Molecular recognition of a DUF1491 protein by a nanobody

An isoleucine set between two aspartates, a hydrophobic side chain with acidic neighbors, marks this site on a DUF1491 domain-containing protein from Alphaproteobacteria. Its helix and the adjacent strands and loops form the surface the nanobody faces.

Target sequence: MSLKAKMIVDIIRWSLERQGIQVYIEHKGDSDAGAIFIKHDKGGGLYDVYHRVNDNNIGKKIQFLKTFKEENLNIFFKKQTDIDGDLWLIEVVSKGFDLHSLFLKQDL

Starting nanobody: QVQLVESGGGLVQAGGSLRLSCAASGFTYSIIFMAWYRQAPGKEREWVAAIRPETGRTKYADSVKGRFTISRDNAKNTVYLQMNSLKPEDTAVYYCYVSGRDDYWGQGTQVTVSA

All structures here are computed, and every outcome reflects a prediction about the interface rather than a measurement. Residues are numbered sequentially along each chain, not by an antibody scheme. Each trial makes replacements in the current lead, initially the starting nanobody, and is compared with it.

1. K59R+S99G alters CDR2 Lys59, which rests on target Ile83, and CDR3 Ser99, which hydrogen-bonds to target Gln80. The variant underperforms in silico. Arg59 keeps the Ile83 contact and adds a hydrogen bond to the target's Asp82 backbone, but glycine has no hydroxyl to offer Gln80. Salt bridges from CDR3 to target Lys66 and Lys79 also disappear, suggesting that this loop is less well held.

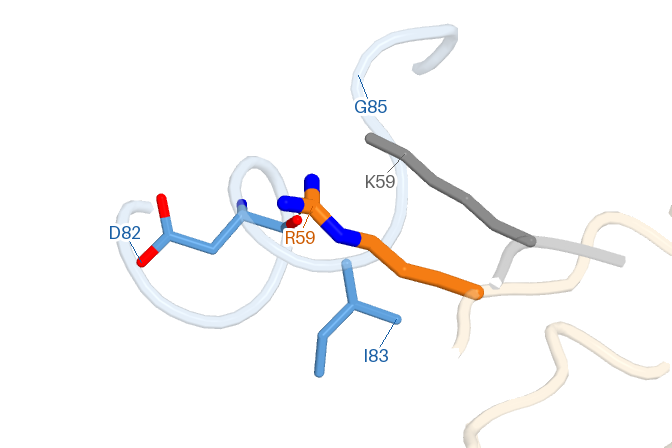
K59R near target Asp82 and Ile83, with the old side chain gray, the new one orange and target residues blue. Dashes in these pictures mark polar contacts in a single prediction; the text counts only contacts that most of the models share.

2. F33V+R52K shortens two side chains. CDR1 Phe33 lies against target Ile83, while CDR2 Arg52 touches target Ala35, hydrogen-bonds to Gln80 and forms a salt bridge with Asp84. The result is expected to be a weaker binder. Val33 still reaches Ile83 and Lys52 keeps the salt bridge, but the Ala35 and Gln80 contacts go. Reduced coverage at either position could be responsible.

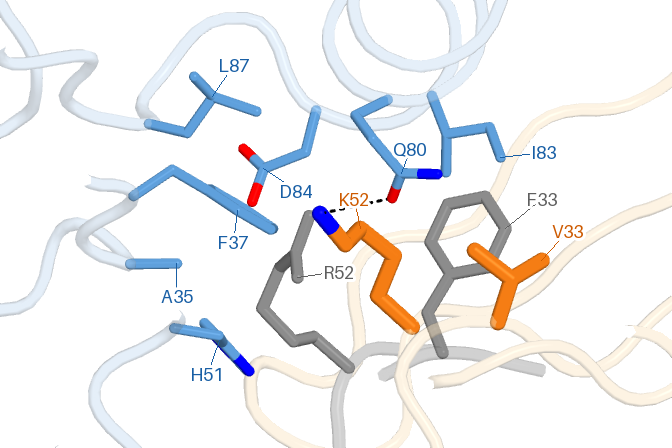
R52K and F33V with target Ala35, Gln80, Ile83 and Asp84.

3. F33R+E54D replaces the ring on target Ile83 and shortens CDR2 Glu54, which only grazes the target around His51 and Asn54. This design underperforms in silico, and no reliable complex emerges. New contacts cannot be read, although a charged arginine is plausibly a poor partner for the hydrocarbon of Ile83.

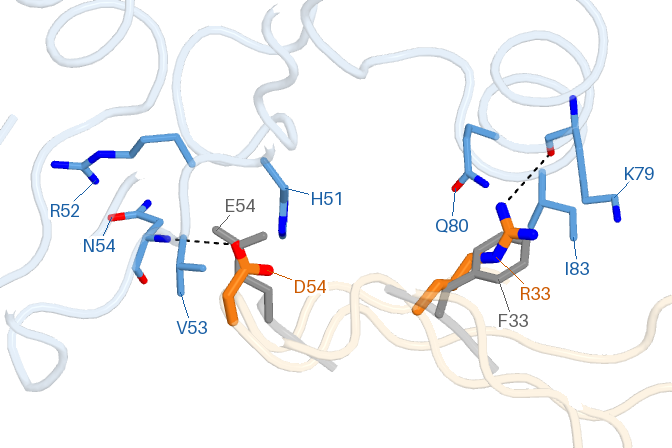
E54D and F33R near target His51, Asn54 and Ile83.

4. R52N+R101V removes the arginine that engages target Ala35, Gln80 and Asp84, along with CDR3 Arg101, which hydrogen-bonds to the target's Leu65 backbone. A much weaker binder is expected. The placement of the nanobody is too uncertain to show which replacement does the damage.

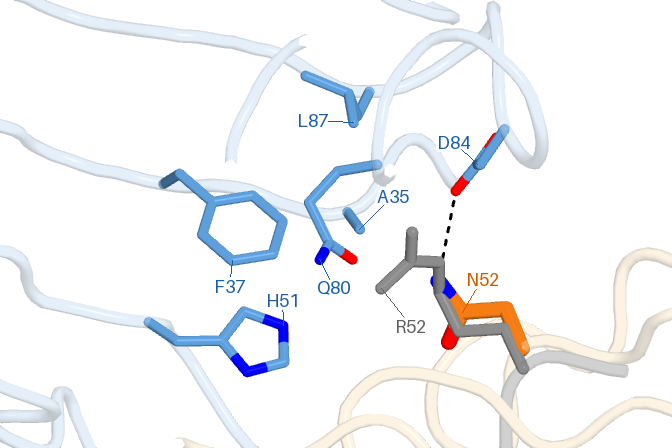
R52N with target Ala35, Gln80 and Asp84.

5. R52I+R57K changes both CDR2 arginines: Arg52, with its bonds to target Gln80 and Asp84, and Arg57, paired with target Asp86. The variant outperforms the current lead in silico by a wide margin, and both replacements are carried forward. Ile52 simply rests against Asp84, while Lys57 forms salt bridges with both Asp84 and Asp86. One reading is that isoleucine fills the space without the cost of burying a charge, leaving lysine to balance the acidic loop.

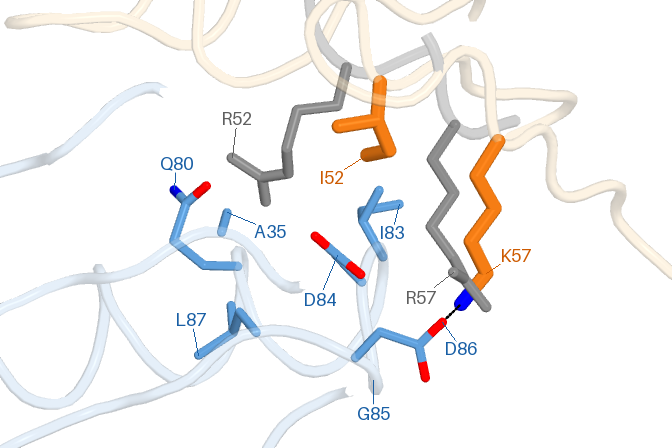
R52I and R57K beside target Asp84 and Asp86.

6. S99N+R101E acts on CDR3, where Ser99 bonds to target Gln80 and Arg101 now lies against target Lys66. Binding is expected to be weaker. Asn99 retains the Gln80 bond, and Glu101 touches target Leu65 and makes a backbone hydrogen bond with Lys66. However, the binder's Tyr97 loses its hydrogen bond to target Lys79, and its Asp102 loses a salt bridge to Lys66. The larger asparagine may disturb the loop, though its effect is not isolated.

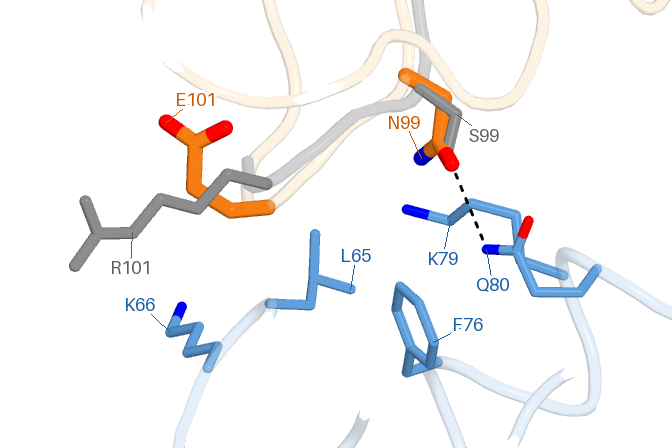
R101E and S99N with target Leu65, Lys66 and Gln80.

7. Y29S+I52R+R101E involves CDR1 Tyr29, which brushes target Phe64, Ile52 on target Asp84, and Arg101 on target Lys66. The combination underperforms badly in silico. Ser29 has no lasting contact, and Glu101 again makes its backbone bond with Lys66. Arg52 recovers the Gln80 hydrogen bond and Asp84 salt bridge, but also presses on target Ala35 and Phe37. Those bonds may not repay the cost of stripping water from an arginine in partly nonpolar surroundings.

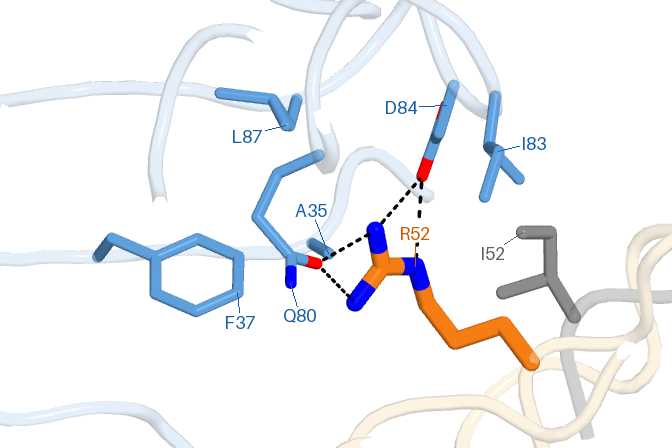
I52R among target Ala35, Phe37, Gln80 and Asp84.

8. I32V+G100S+R101E trims CDR1 Ile32, which contacts target Phe37 and Phe76. It also changes CDR3 Gly100, in marginal contact with target Leu65 and Phe76, and Arg101 on target Lys66. This variant is expected to be a stronger binder and becomes the current lead. Val32 touches Phe37 and Gln80, Ser100 remains marginal, and Glu101 lies along Leu65 and Lys66, with a backbone bond to the latter. An acid should suit a neighboring lysine better than arginine does, but Glu101 also appeared in two weaker-ranked designs, so the credit stays with the set.

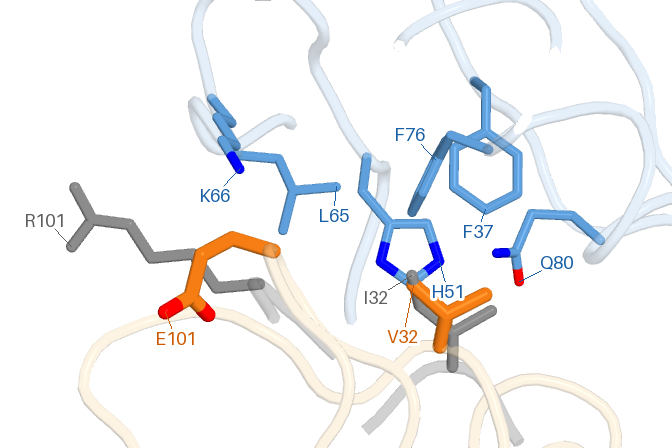
I32V and R101E with target Phe37, Leu65, Lys66 and Gln80.

9. F33I+I52R replaces Phe33, now spread across target Lys79, Gln80 and Ile83, and Ile52 on target Asp84. In silico, it falls far short of the current lead. Ile33 reaches only Ile83, and the binder's framework Trp47 loses its hold on that residue. Arg52 restores its polar bonds to no net benefit. Poorer coverage of the helix and the confined charge may both contribute.

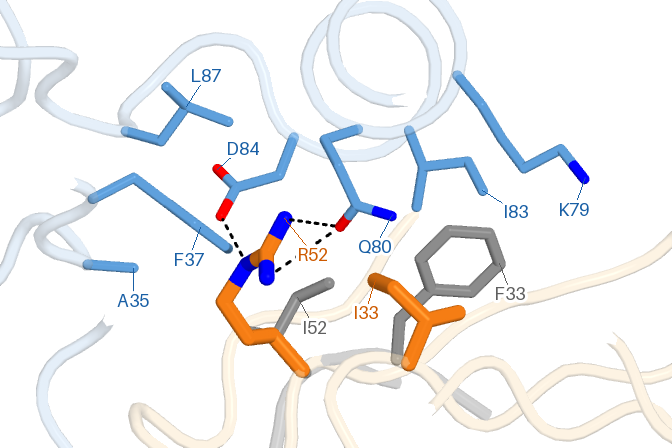
I52R and F33I with target Lys79, Gln80, Ile83 and Asp84.

10. Y29E+D103N changes Tyr29, now resting on target Leu65, and CDR3 Asp103, which forms a salt bridge with target Lys79. The expectation is a far weaker binder. Both new side chains make only glancing contact, and the binder's Lys57 loses its bridge to target Asp84. The pair probably fits poorly because it puts a charge beside a nonpolar patch while removing one that balanced a lysine.

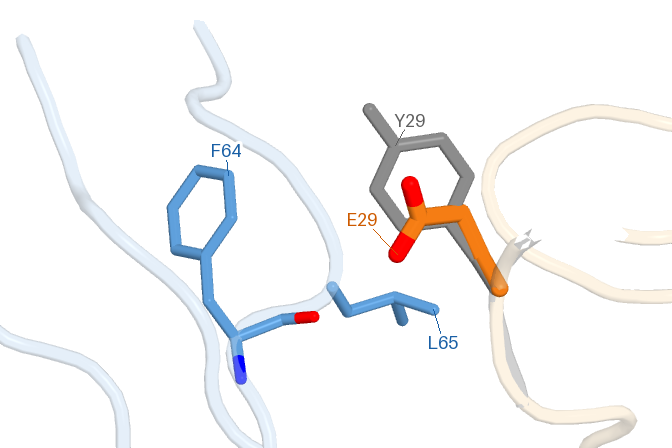
Y29E beside target Phe64 and Leu65.

11. V32I+I52R restores two starting residues, replacing Val32 on target Phe37 and Gln80 and Ile52 on target Asp84. The design strongly underperforms in silico. Ile32 contacts target Phe37, His51 and Leu65, and Arg52 bonds to Gln80 and Asp84 as before. Arginine is the likelier liability, since each of its reintroductions has accompanied a large decline.

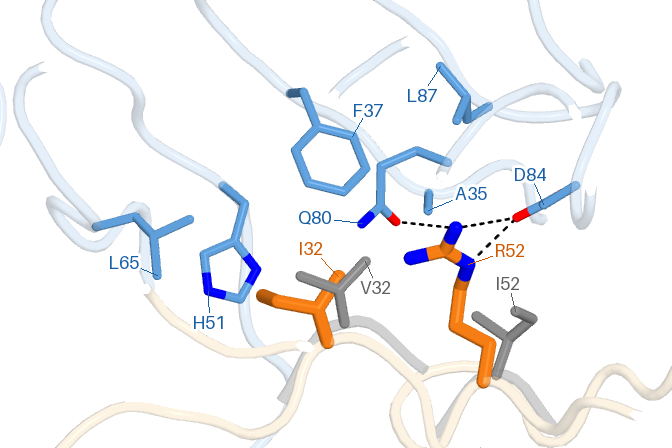
V32I and I52R with target Phe37, His51, Gln80 and Asp84.

12. I52K+E54D+Y97E alters Ile52 on target Asp84, CDR3 Tyr97 with its hydrogen bond to target Lys79, and Glu54. That glutamate now touches target Val53, bonds to the Asn54 backbone and pairs with Lys60. Much weaker binding is expected. Lys52 forms a salt bridge with Asp84 and Glu97 one with Lys79, while Asp54 shifts to target His51. The binder's Trp47 leaves Ile83 and its Ser99 releases Gln80. The new ion pairs apparently cannot make up for what is displaced.

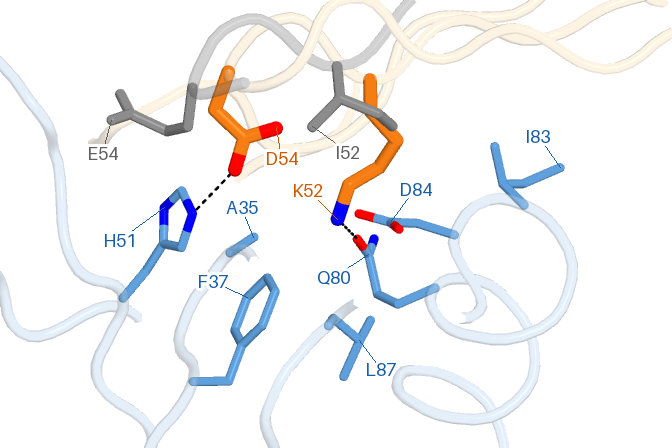
E54D and I52K with target His51, Gln80, Ile83 and Asp84.

13. F33L+E101Q exchanges the ring covering target Lys79, Gln80 and Ile83 and neutralizes the glutamate along target Leu65 and Lys66. Conservative as these replacements look, the variant underperforms by a wide margin in silico. Leu33 misses Lys79, Gln101 scarcely meets the target, and the binder's Ser99 loses its Gln80 bond. Leucine, like valine and isoleucine, probably lacks the broad face that lets phenylalanine span the helix, though the lost charge may also matter.

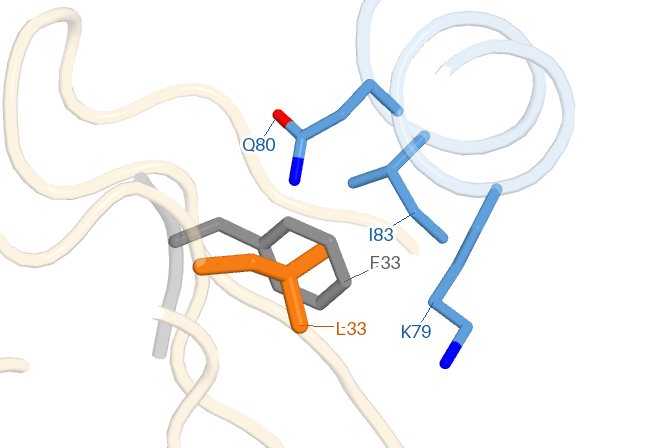
F33L against target Lys79, Gln80 and Ile83.

14. Y97F+S100K removes the hydroxyl that bonds to target Lys79 and lengthens Ser100, which skims target Leu65 and Phe76. This is expected to be a much weaker binder. Phe97 barely reaches Lys79, and Lys100 gains no firm contact. The binder's Tyr29, Ser30 and Glu101 also lose interactions, hinting that the longer side chain shifts both CDR1 and CDR3.

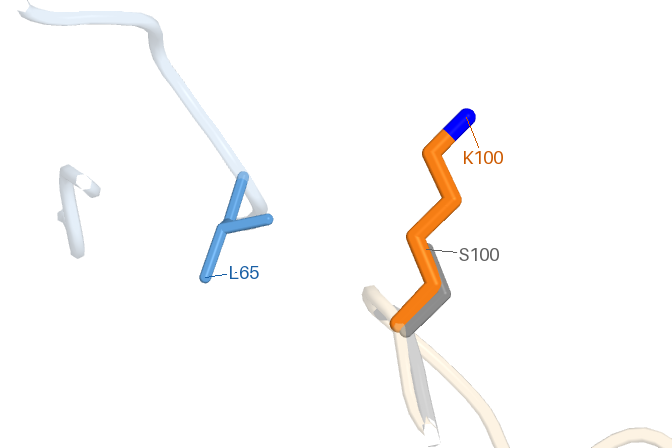
S100K near target Leu65.

15. S99H+S100Y puts rings in place of the serine bonded to target Gln80 and the serine near target Leu65 and Phe76. The variant underperforms severely in silico and has no dependable modelled placement. Crowding at this part of CDR3 is a plausible but unconfirmed cause.

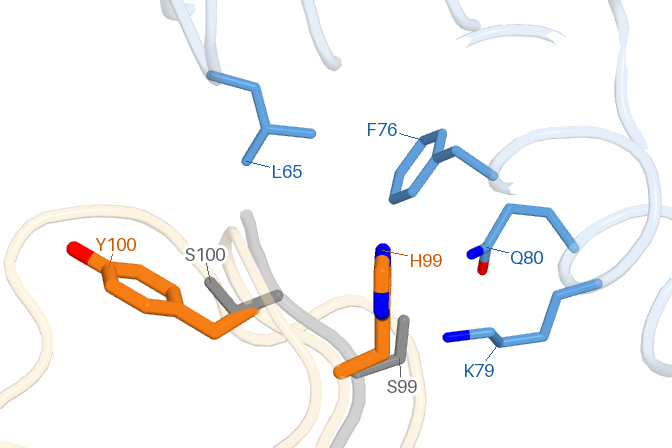
S99H and S100Y laid onto the earlier design's pose, with target Leu65, Phe76 and Gln80.

16. K57H+K59M+S100M replaces Lys57, bridging target Asp84 and Asp86, Lys59, now bonded to the target's Asp82 backbone, and the lightly engaged Ser100. A far weaker binder is expected, again without a trustworthy complex. Removing two positive charges opposite an acidic stretch offers one explanation, and added bulk at position 100 another.

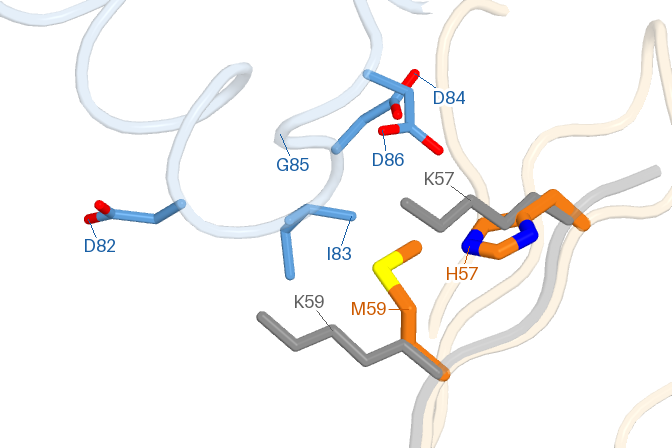
K57H and K59M laid onto the earlier design's pose, with target Asp82, Asp84 and Asp86.

17. V32H+S100Y enlarges Val32, on target Phe37 and Gln80, and Ser100, near target Leu65 and Phe76. In silico, the design underperforms heavily. His32 adds hydrogen bonds to target Gln80 and Asp84, while Tyr100 remains barely engaged. The binder's Ser30 loses its bond to target His51, and its Phe33 leaves Lys79, suggesting that the rings displace their neighbors.

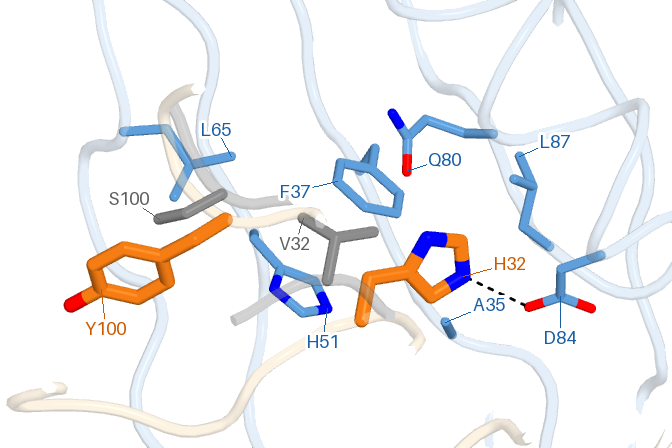
V32H and S100Y with target Phe37, Leu65, Gln80 and Asp84.

18. P53I+E54V changes CDR2 Pro53, which has no persistent target contact, and Glu54, which engages target Val53, Asn54 and Lys60. The variant outperforms the current lead in silico and takes its place. Ile53 makes no steady contact either, and Val54 only skims the target strand from His51 to Asn54. The binder's Tyr29 gains target Phe64, but its Val32 leaves Gln80 and its Lys57 releases Asp84. The contacts do not explain the gain; a change in loop shape is one possibility.

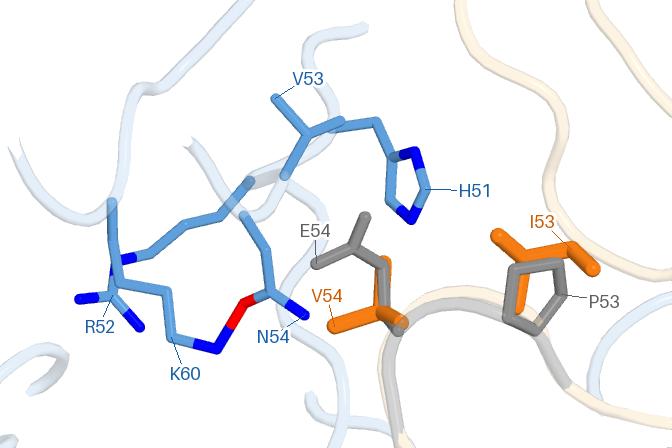
E54V and P53I near target His51, Val53, Asn54 and Lys60.

19. S30P+V32I replaces CDR1 Ser30, hydrogen-bonded to target His51, and Val32, now against target Phe37 and His51. The two designs perform about equally in silico, so the current lead stays. Pro30 trades the hydrogen bond for contact with target Val53, Gln63 and Leu65, and Ile32 touches Phe37, Phe76 and Gln80. These gains may simply offset the lost bond and the departure of the binder's Tyr29 from target Phe64.

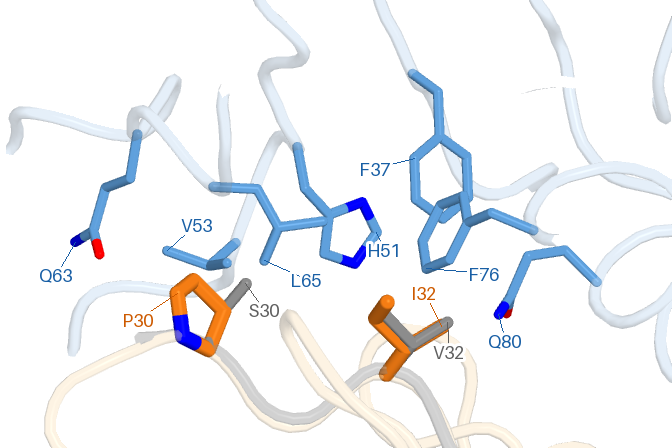
V32I and S30P with target Phe37, His51, Val53, Leu65 and Phe76.

The best design comes from trial 18 and carries I32V+R52I+P53I+E54V+R57K+G100S+R101E. Its interface is predicted with confidence, and it far outperforms the starting nanobody in silico.

Final nanobody: QVQLVESGGGLVQAGGSLRLSCAASGFTYSIVFMAWYRQAPGKEREWVAAIIIVTGKTKYADSVKGRFTISRDNAKNTVYLQMNSLKPEDTAVYYCYVSSEDDYWGQGTQVTVSA

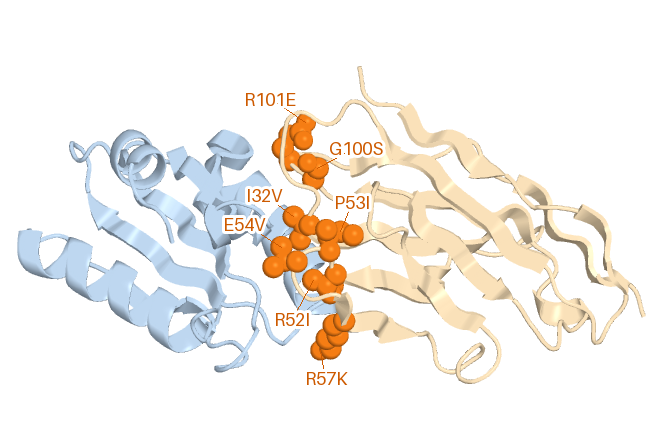
The whole final complex, with the target pale blue, the binder pale orange and side chains that differ from the start as orange spheres.

The predictions favor a binder that covers the target helix with nonpolar surface. The binder's Phe33 spans target Lys79, Gln80 and Ile83, with Trp47 and Ala50 also meeting Ile83. Isoleucine is favored at binder position 52, against target Asp84, with positive charge supplied by Lys57 to Asp86 and by Lys59 to the Asp82 backbone. On the target strands, the favored partners are the binder's Tyr29 over Phe64 and Leu65 and a compact aliphatic residue at position 32 against Phe37. In CDR3, the predictions favor Tyr97 and Asp103 facing target Lys79, Ser99 bonded to Gln80, a small residue at position 100, and Glu101 beside Lys66.

They disfavor charged or polar residues at binder position 52, loss of the ring at 33, bulk at 99 and 100, and removal of the partners for the target's charges. Because every trial combines replacements, these preferences remain inferences. Across the series, extra hydrogen bonds and salt bridges alone are a poor guide to which design the predictions favor.